Shaping a nanobody against thioredoxin

An aspartate on one strand of this alphaproteobacterial thioredoxin holds out its negative charge to a nanobody, which meets it with an arginine and two aromatic rings. The structures and binding outcomes that follow are all computer predictions, and none has been measured.

The target sequence: MNDAPDTPDSQATMKMAELRANGLRLAIDCPHCNRFRYISDRRFPDDVTLTRLAKKLTCARCQNPEVHVLAISKDEKTGFWPAERS

The starting nanobody: QVQLVESGGGLVQAGGSLRLSCAASGFTGRFYRAHWYRQAPGKEREWVAAIFWESGNTHYADSVKGRFTISRDNAKNTVYLQMNSLKPEDTAVYYCNVLLVNRLGVMKSYWGQGTQVTVSS

Here is the predicted structure of the unmutated complex.
């Protein structure tokens, strides 16, 4: 059973190399304040997982340490990326 | 192919209630979170409510707090919006937005077609 503050299990094991190879975007989602933002993956090594990043990052707005780090895909029908929420 | 079907919209007098539904089908994987958005004529699309699927945590725009309730039914892959104490300014097309995670760990965003809610005074 997944812990609600963590990223989904299947996404939690994805590495930066896999995210980049599949054309996905890296995002941080705060379940406390509902802030959702894309962040650059360029700084992170190929072998870093979403789970590892979630443990190191905090919400820039409310400082919640239990953020979700996500690999986001573009909507295939519309071609748009999910909108940020600040 | 993933399909989202919204229903429950209509015409209602101020002070009334409506319950919107958004049922998802044709996908593999599971829900991560869902939203309701709305867009009134001539205005930008506005976020209304969110629910995190696993925890059940909810968030609301200030303009609807205390009047609207987002909920989900995990067995039916359906998200709801209960709208009480409706006001004319709630008139809009309401859109369901869901974020699904597949078995490969890819999260994708999907939108419904929208359902019209009209609140008359």
């Amino acid at each position: 059973m997944n812990d609600a503050p963590d990223t989904p299990d299947s996404q939690a094991t994805m590495k930066m190399a896999e995210l980049r190879a599949n054309g996905l975007r890296l995002a941080i989602d705060c379940p406390h304040c509902n802030r959702f933002r894309y962040i650059s993956d360029r700084r992170f090594p190929d072998d870093v997982t979403l789970t590892r990043l979630a443990k190191k990052l905090t919400c820039a707005r409310c400082q919640n340490p239990e953020v979700h780090v996500l690999a986001i895909s573009k909507d295939e029908k519309t071609g748009f990326w999910p909108a940020e929420r600040s | 192919q993933v399909q989202l079907v919204e229903s429950g919209g209509g015409l209602v007098q101020a002070g009334g209630s409506l319950r919107l539904s958004c049922a998802a089908s044709g996908f593999t994987g599971r829900f991560y979170r869902a939203h309701w958005y709305r867009q009134a004529p001539g205005k930008e699309r506005e976020w209304v409510a969110a629910i995190f699927w696993e925890s059940g945590n909810t968030h609301y725009a200030d303009s609807v707090k205390g009047r609207f309730t987002i909920s989900r039914d995990n067995a039916k892959n359906t998200v709801y919006l209960q709208m009480n104490s409706l006001k004319p300014e709630d008139t809009a097309v309401y859109y369901c937005n869901v974020l699904l995670v597949n078995r490969l760990g890819v999260m994708k965003s999907y939108w419904g077609q929208g359902t019209q809610v009209t609140v008359s005074s």

Numbering runs sequentially along each chain, with no antibody scheme. The aspartate is the target's Asp29, met by the binder's Arg33, Tyr32 and Phe52. The binder's CDR3 loop pairs backbone to backbone with the target's Ala71 and Ser73. Each step is compared with the parent, the best design so far, and only improvements are carried forward.

With leucine in place of Met107, in CDR3, is the nanobody a tighter or a looser binder? Prediction: neither. Methionine rests against the target's Ile72 and supplies the backbone pairing. Leucine is similarly hydrophobic, but the variant cannot be placed reliably, so its contacts are unknown.

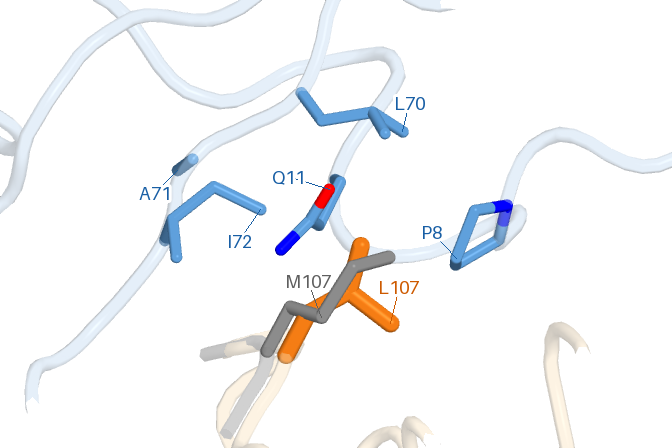
Leucine in place of Met107 near the target's Leu70, Ala71 and Ile72, with the old side chain gray, the new one orange and target residues blue. The close-ups each come from a single predicted structure, whose polar contacts are dashed; the description keeps to bonds found in a majority of the models.

Could serine in place of Arg30, in CDR1, boost binding? Prediction: no, it likely stays level. Arginine has no lasting contact. Serine touches the target's Asp6 and hydrogen-bonds to its backbone, but this bond near the chain's end apparently adds little.

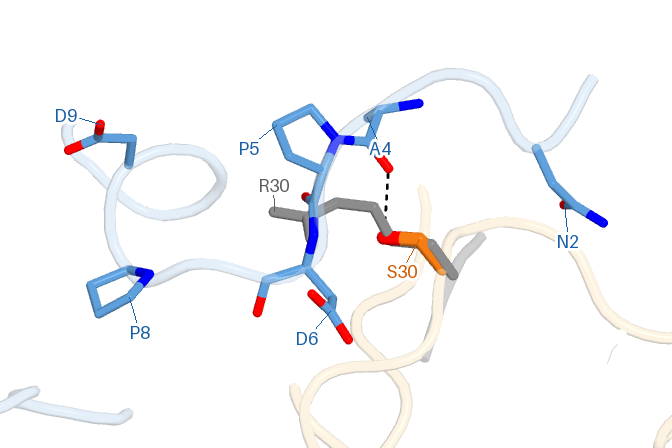
Serine in place of Arg30, near the target's Asp6 and Pro8.

Does binding get worse or better with arginine in place of Val106, in CDR3? Prediction: worse, most likely. Valine sits against the target's Leu24, a greasy neighbour that probably suits a long, charged side chain poorly. The variant's position on the target is uncertain.

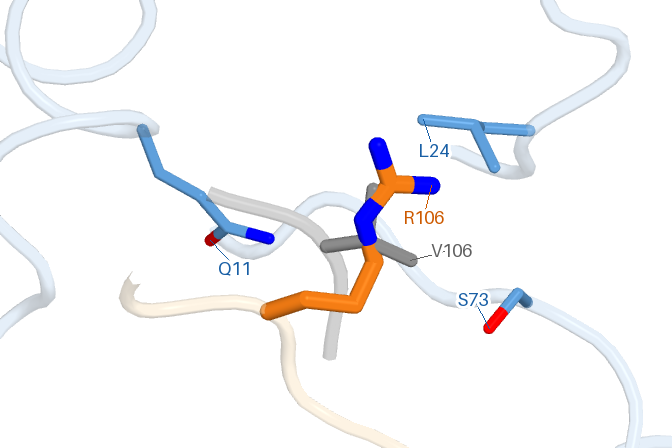
Arginine in place of Val106, near the target's Leu24 and Ser73.

What does lysine in place of Ser109, in CDR3, do to the strength of the complex? Prediction: weakens it. Serine only grazes the target's Asp75 and Pro82. No dependable arrangement emerges with lysine, so contacts cannot explain the loss.

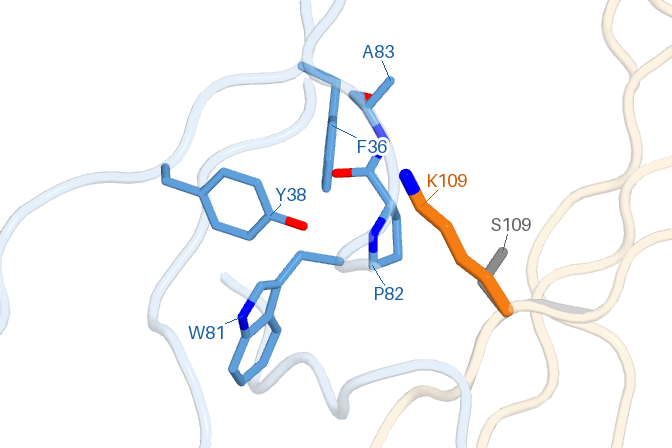
Lysine in place of Ser109, laid onto the parent's pose near the target's Phe36 and Pro82.

Would you expect isoleucine in place of His59, in CDR2, to help the binder engage? Prediction: no, it should hinder engagement. Histidine hydrogen-bonds to the backbone of the target's Pro31 and lies along His32, Cys33 and Asn34. Isoleucine's side chain cannot make that bond, a plausible cause, although the variant's placement is unclear.

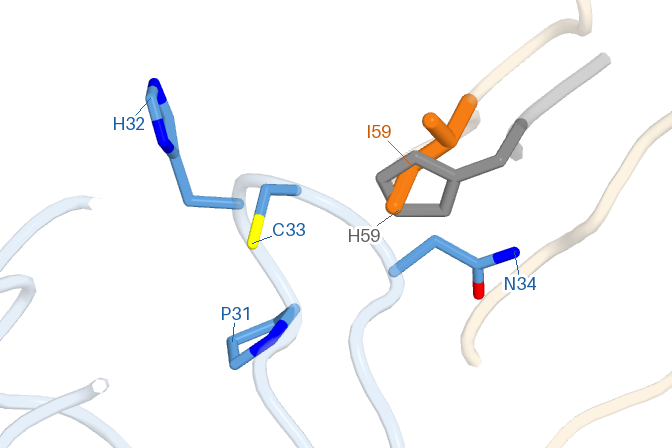
Isoleucine in place of His59, beside the target's Pro31 through Asn34.

Would aspartate in place of Glu54, isoleucine in place of Val106 and glutamate in place of Ser109, all together, set this binder back? Prediction: no, they are a large step forward. In CDR2, position 54 loses its faint touch on the target's Ala4. In CDR3, Ile106 reaches the target's Met14 as well as Leu24, and Glu109 settles against Pro82. The binder's Arg33 trades its hydrogen bond to Asn34 for contact with the target's Phe36. This step cannot credit any one mutation, and all three enter the new parent.

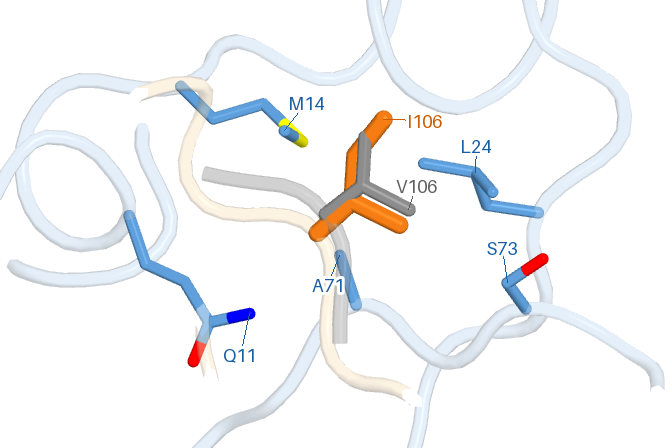
Isoleucine in place of Val106, near the target's Met14 and Leu24.

Is binding tighter or looser with threonine in place of Gly105, in CDR3? Prediction: much looser. Glycine's backbone hydrogen bond to the target's Ser10 gives way to threonine's contact with Gln11, and the binder's Lys108 leaves the target's Ser73. Glycine permits backbone angles that a branched residue resists, and the loop may need them.

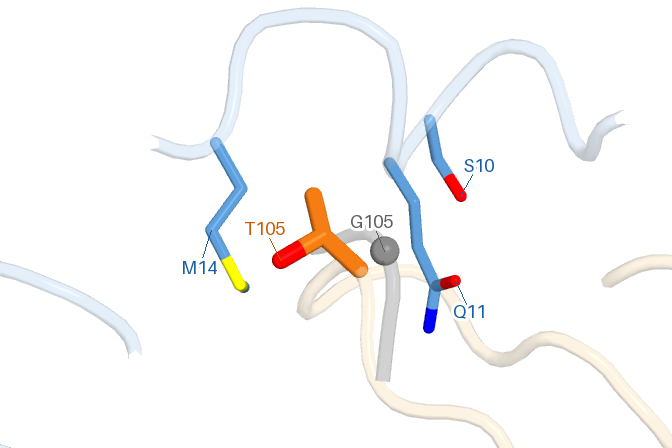
Threonine in place of Gly105, near the target's Ser10 and Gln11.

Could leucine in place of Met107 boost binding in this parent? Prediction: no, it likely stays level. Both side chains lie against the target's Leu70 and Ile72, and the backbone bonds to Ala71 and Ser73 persist. Either hydrophobic residue seems to serve.

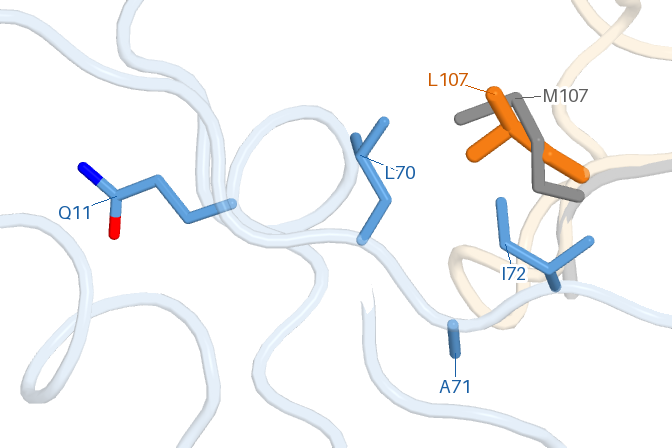
Leucine in place of Met107, near the target's Leu70 and Ile72.

Does binding get worse or better with tryptophan in place of Leu99, in CDR3? Prediction: better, most likely. Leucine hardly reaches the target's Pro82, whereas tryptophan's broad ring meets both Pro82 and Phe36, probably covering more nonpolar surface. The binder's Arg33 moves from Phe36 back to Asn34, and framework Tyr37 gains a hydrogen bond to the target's Arg85. This variant becomes the parent.

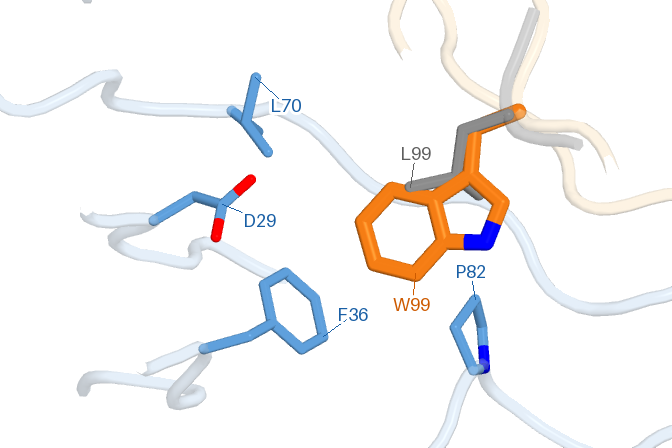
Tryptophan in place of Leu99, near the target's Phe36 and Pro82.

What does proline in place of Lys108, in CDR3, do to the complex? Prediction: weakens it greatly. Lysine leans on the target's Ser73; proline instead meets Phe36 and Pro82 as the nanobody shifts. The binder's Tyr32 loses its packing against the target's Asp29 and His68, and Asp54 approaches the like-charged Asp9. Proline's rigid backbone may distort the stretch beside the pairing at 107.

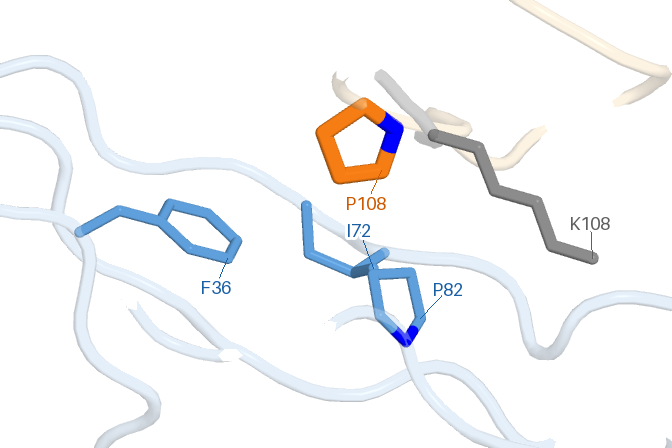
Proline in place of Lys108 near the target's Phe36, Ile72 and Pro82, with the old binder laid onto the new pose.

Would you expect threonine in place of Val101, in CDR3, to help? Prediction: no, engagement seems unaffected. Valine contacts the target's Asp9 and Gln11, while the similarly shaped but polar threonine just brushes Gln11. That packing appears to matter little.

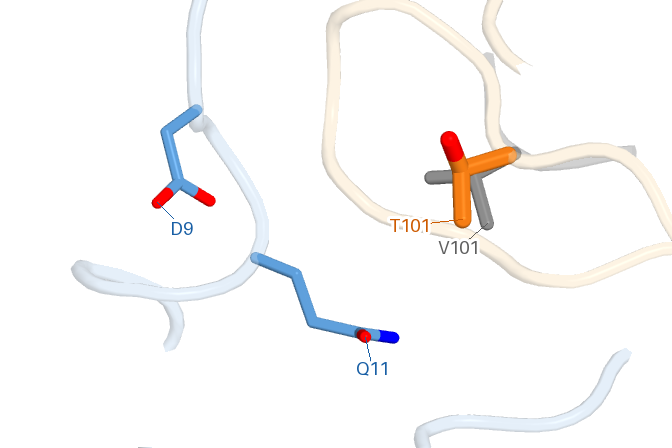
Threonine in place of Val101, near the target's Asp9 and Gln11.

Would glutamine in place of Lys108 be a step backward? Prediction: no, more like standing still. Lysine's contact with the target's Ser73 fades to a light touch on Ser73 and Lys74. The positive charge seems dispensable, which fits the idea that proline's trouble lies in its backbone.

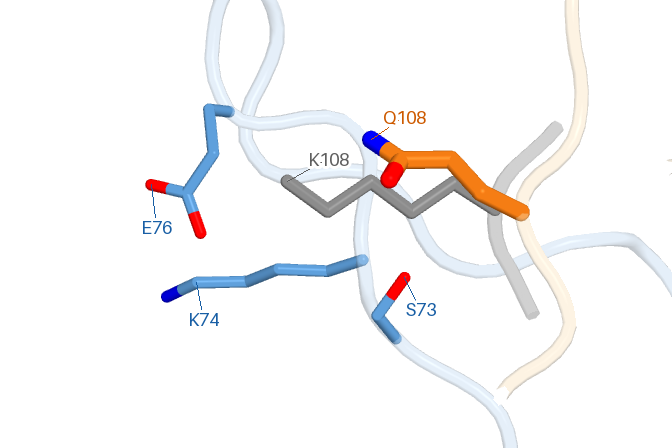
Glutamine in place of Lys108, near the target's Ser73 and Lys74.

Does lysine in place of Arg30 make a tighter or a looser binder? Prediction: neither. Arginine skims the target's Thr7, Pro8 and Asp9, and lysine keeps no regular contact. As with serine, this peripheral position appears tolerant.

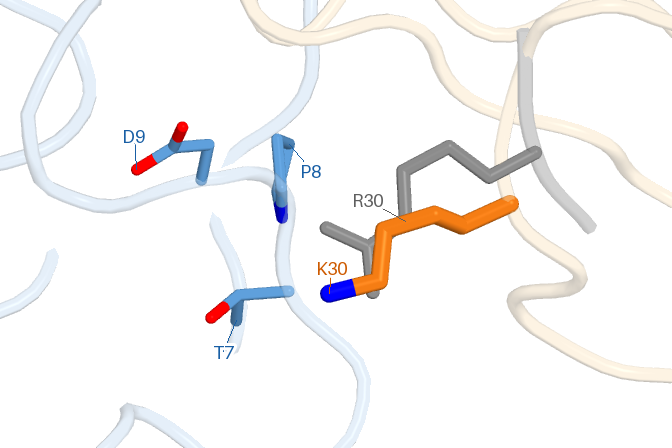
Lysine in place of Arg30, near the target's Thr7, Pro8 and Asp9.

Could glutamate in place of Trp99 boost binding? Prediction: no, it likely reduces binding sharply. The contacts with the target's Phe36 and Pro82 vanish, glutamate finds no stable partner, and the nanobody docks differently. A charge is probably a poor substitute for a ring on this nonpolar patch.

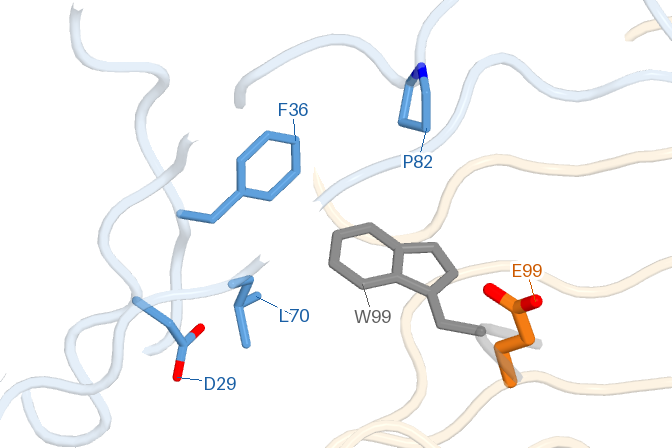
Glutamate in place of Trp99, with the target's Asp29, Phe36 and Pro82.

Does binding get worse or better with asparagine in place of His59? Prediction: worse, most likely. Asparagine only grazes the target's Pro31 and His32, giving up histidine's bond to the Pro31 backbone and its packing on Cys33 and Asn34. The binder's Tyr37 also loses its bond to Arg85. With isoleucine faring poorly too, the site seems to need both histidine's reach and its hydrogen bonding.

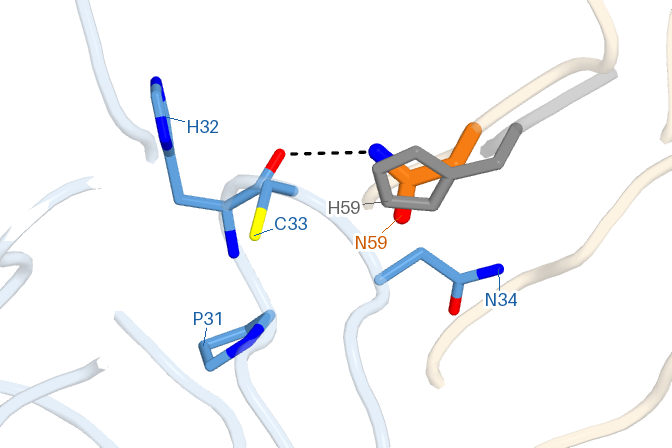
Asparagine in place of His59, beside the target's Pro31 through Asn34.

What does valine in place of Ile106 do to the complex? Prediction: strengthens it. Isoleucine touches the target's Leu24 and Ser73 in this parent; valine nestles against Met14 and Leu24, and the binder's Leu104 gains a backbone bond with Met14. The smaller side chain may let the loop sit closer. This reversal suggests that the earlier triple gain came from position 54, 109 or both, though Trp99 has since changed the setting. Valine is carried forward.

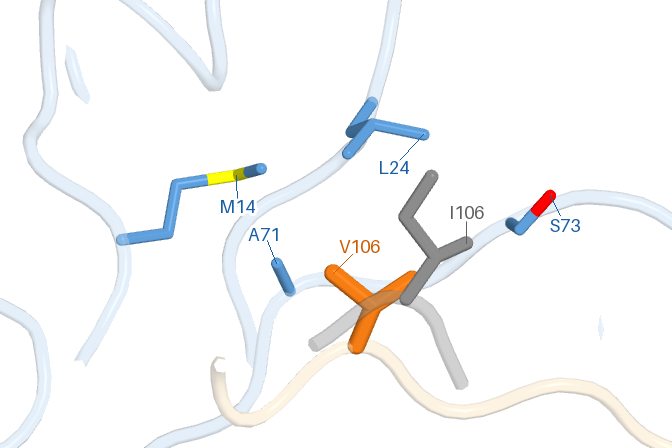
Valine in place of Ile106, near the target's Met14 and Leu24.

Would you expect lysine in place of Arg33, in CDR1, to help? Prediction: no, engagement seems unaffected. Lysine keeps the salt bridge to the target's Asp29 but drops the hydrogen bond to Asn34. The nanobody shifts, losing backbone bonds to the target's Met14 and Ala71 while gaining contacts with His68, His32 and Gln11. The retained charge pair may be what counts.

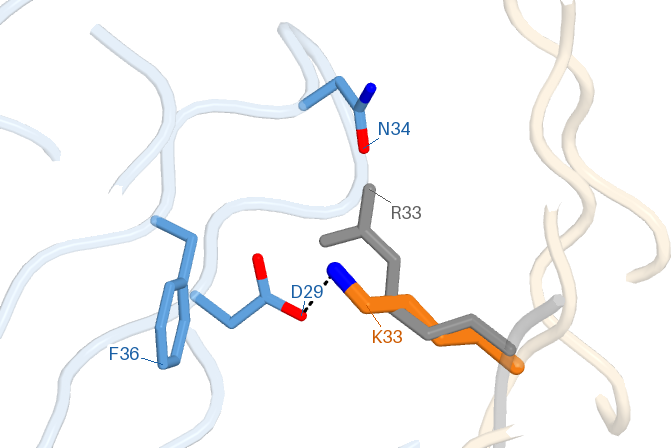
Lysine in place of Arg33, near the target's Asp29 and Asn34.

The best design keeps Arg33 and differs from the start by Asp54, Trp99 and Glu109. It is predicted to bind far better, with a confidently modelled interface.

Its sequence: QVQLVESGGGLVQAGGSLRLSCAASGFTGRFYRAHWYRQAPGKEREWVAAIFWDSGNTHYADSVKGRFTISRDNAKNTVYLQMNSLKPEDTAVYYCNVWLVNRLGVMKEYWGQGTQVTVSS

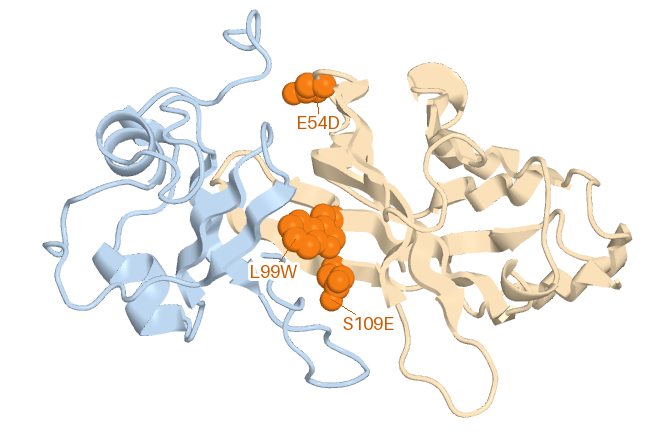
The final complex, with the target pale blue, the binder pale orange and side chains that differ from the start as orange spheres.

For this target, the predictions favor a large aromatic at binder position 99 over the target's Phe36 and Pro82, and histidine at 59 to bond with the Pro31 backbone. Arginine or lysine at 33 pairs with the target's Asp29, flanked by the binder's Tyr32 and Phe52, whose importance is untested. In CDR3 they favor glycine at 105, a compact valine at 106 against the target's Met14 and Leu24, and methionine or leucine at 107 against Ile72, with the backbone paired to Ala71 and Ser73. Asp54 and Glu109 are favored together, their separate contributions unresolved, while positions 30 and 101 look forgiving. They argue against glutamate at 99, arginine at 106, lysine at 109, threonine at 105, proline at 108, and isoleucine or asparagine at 59.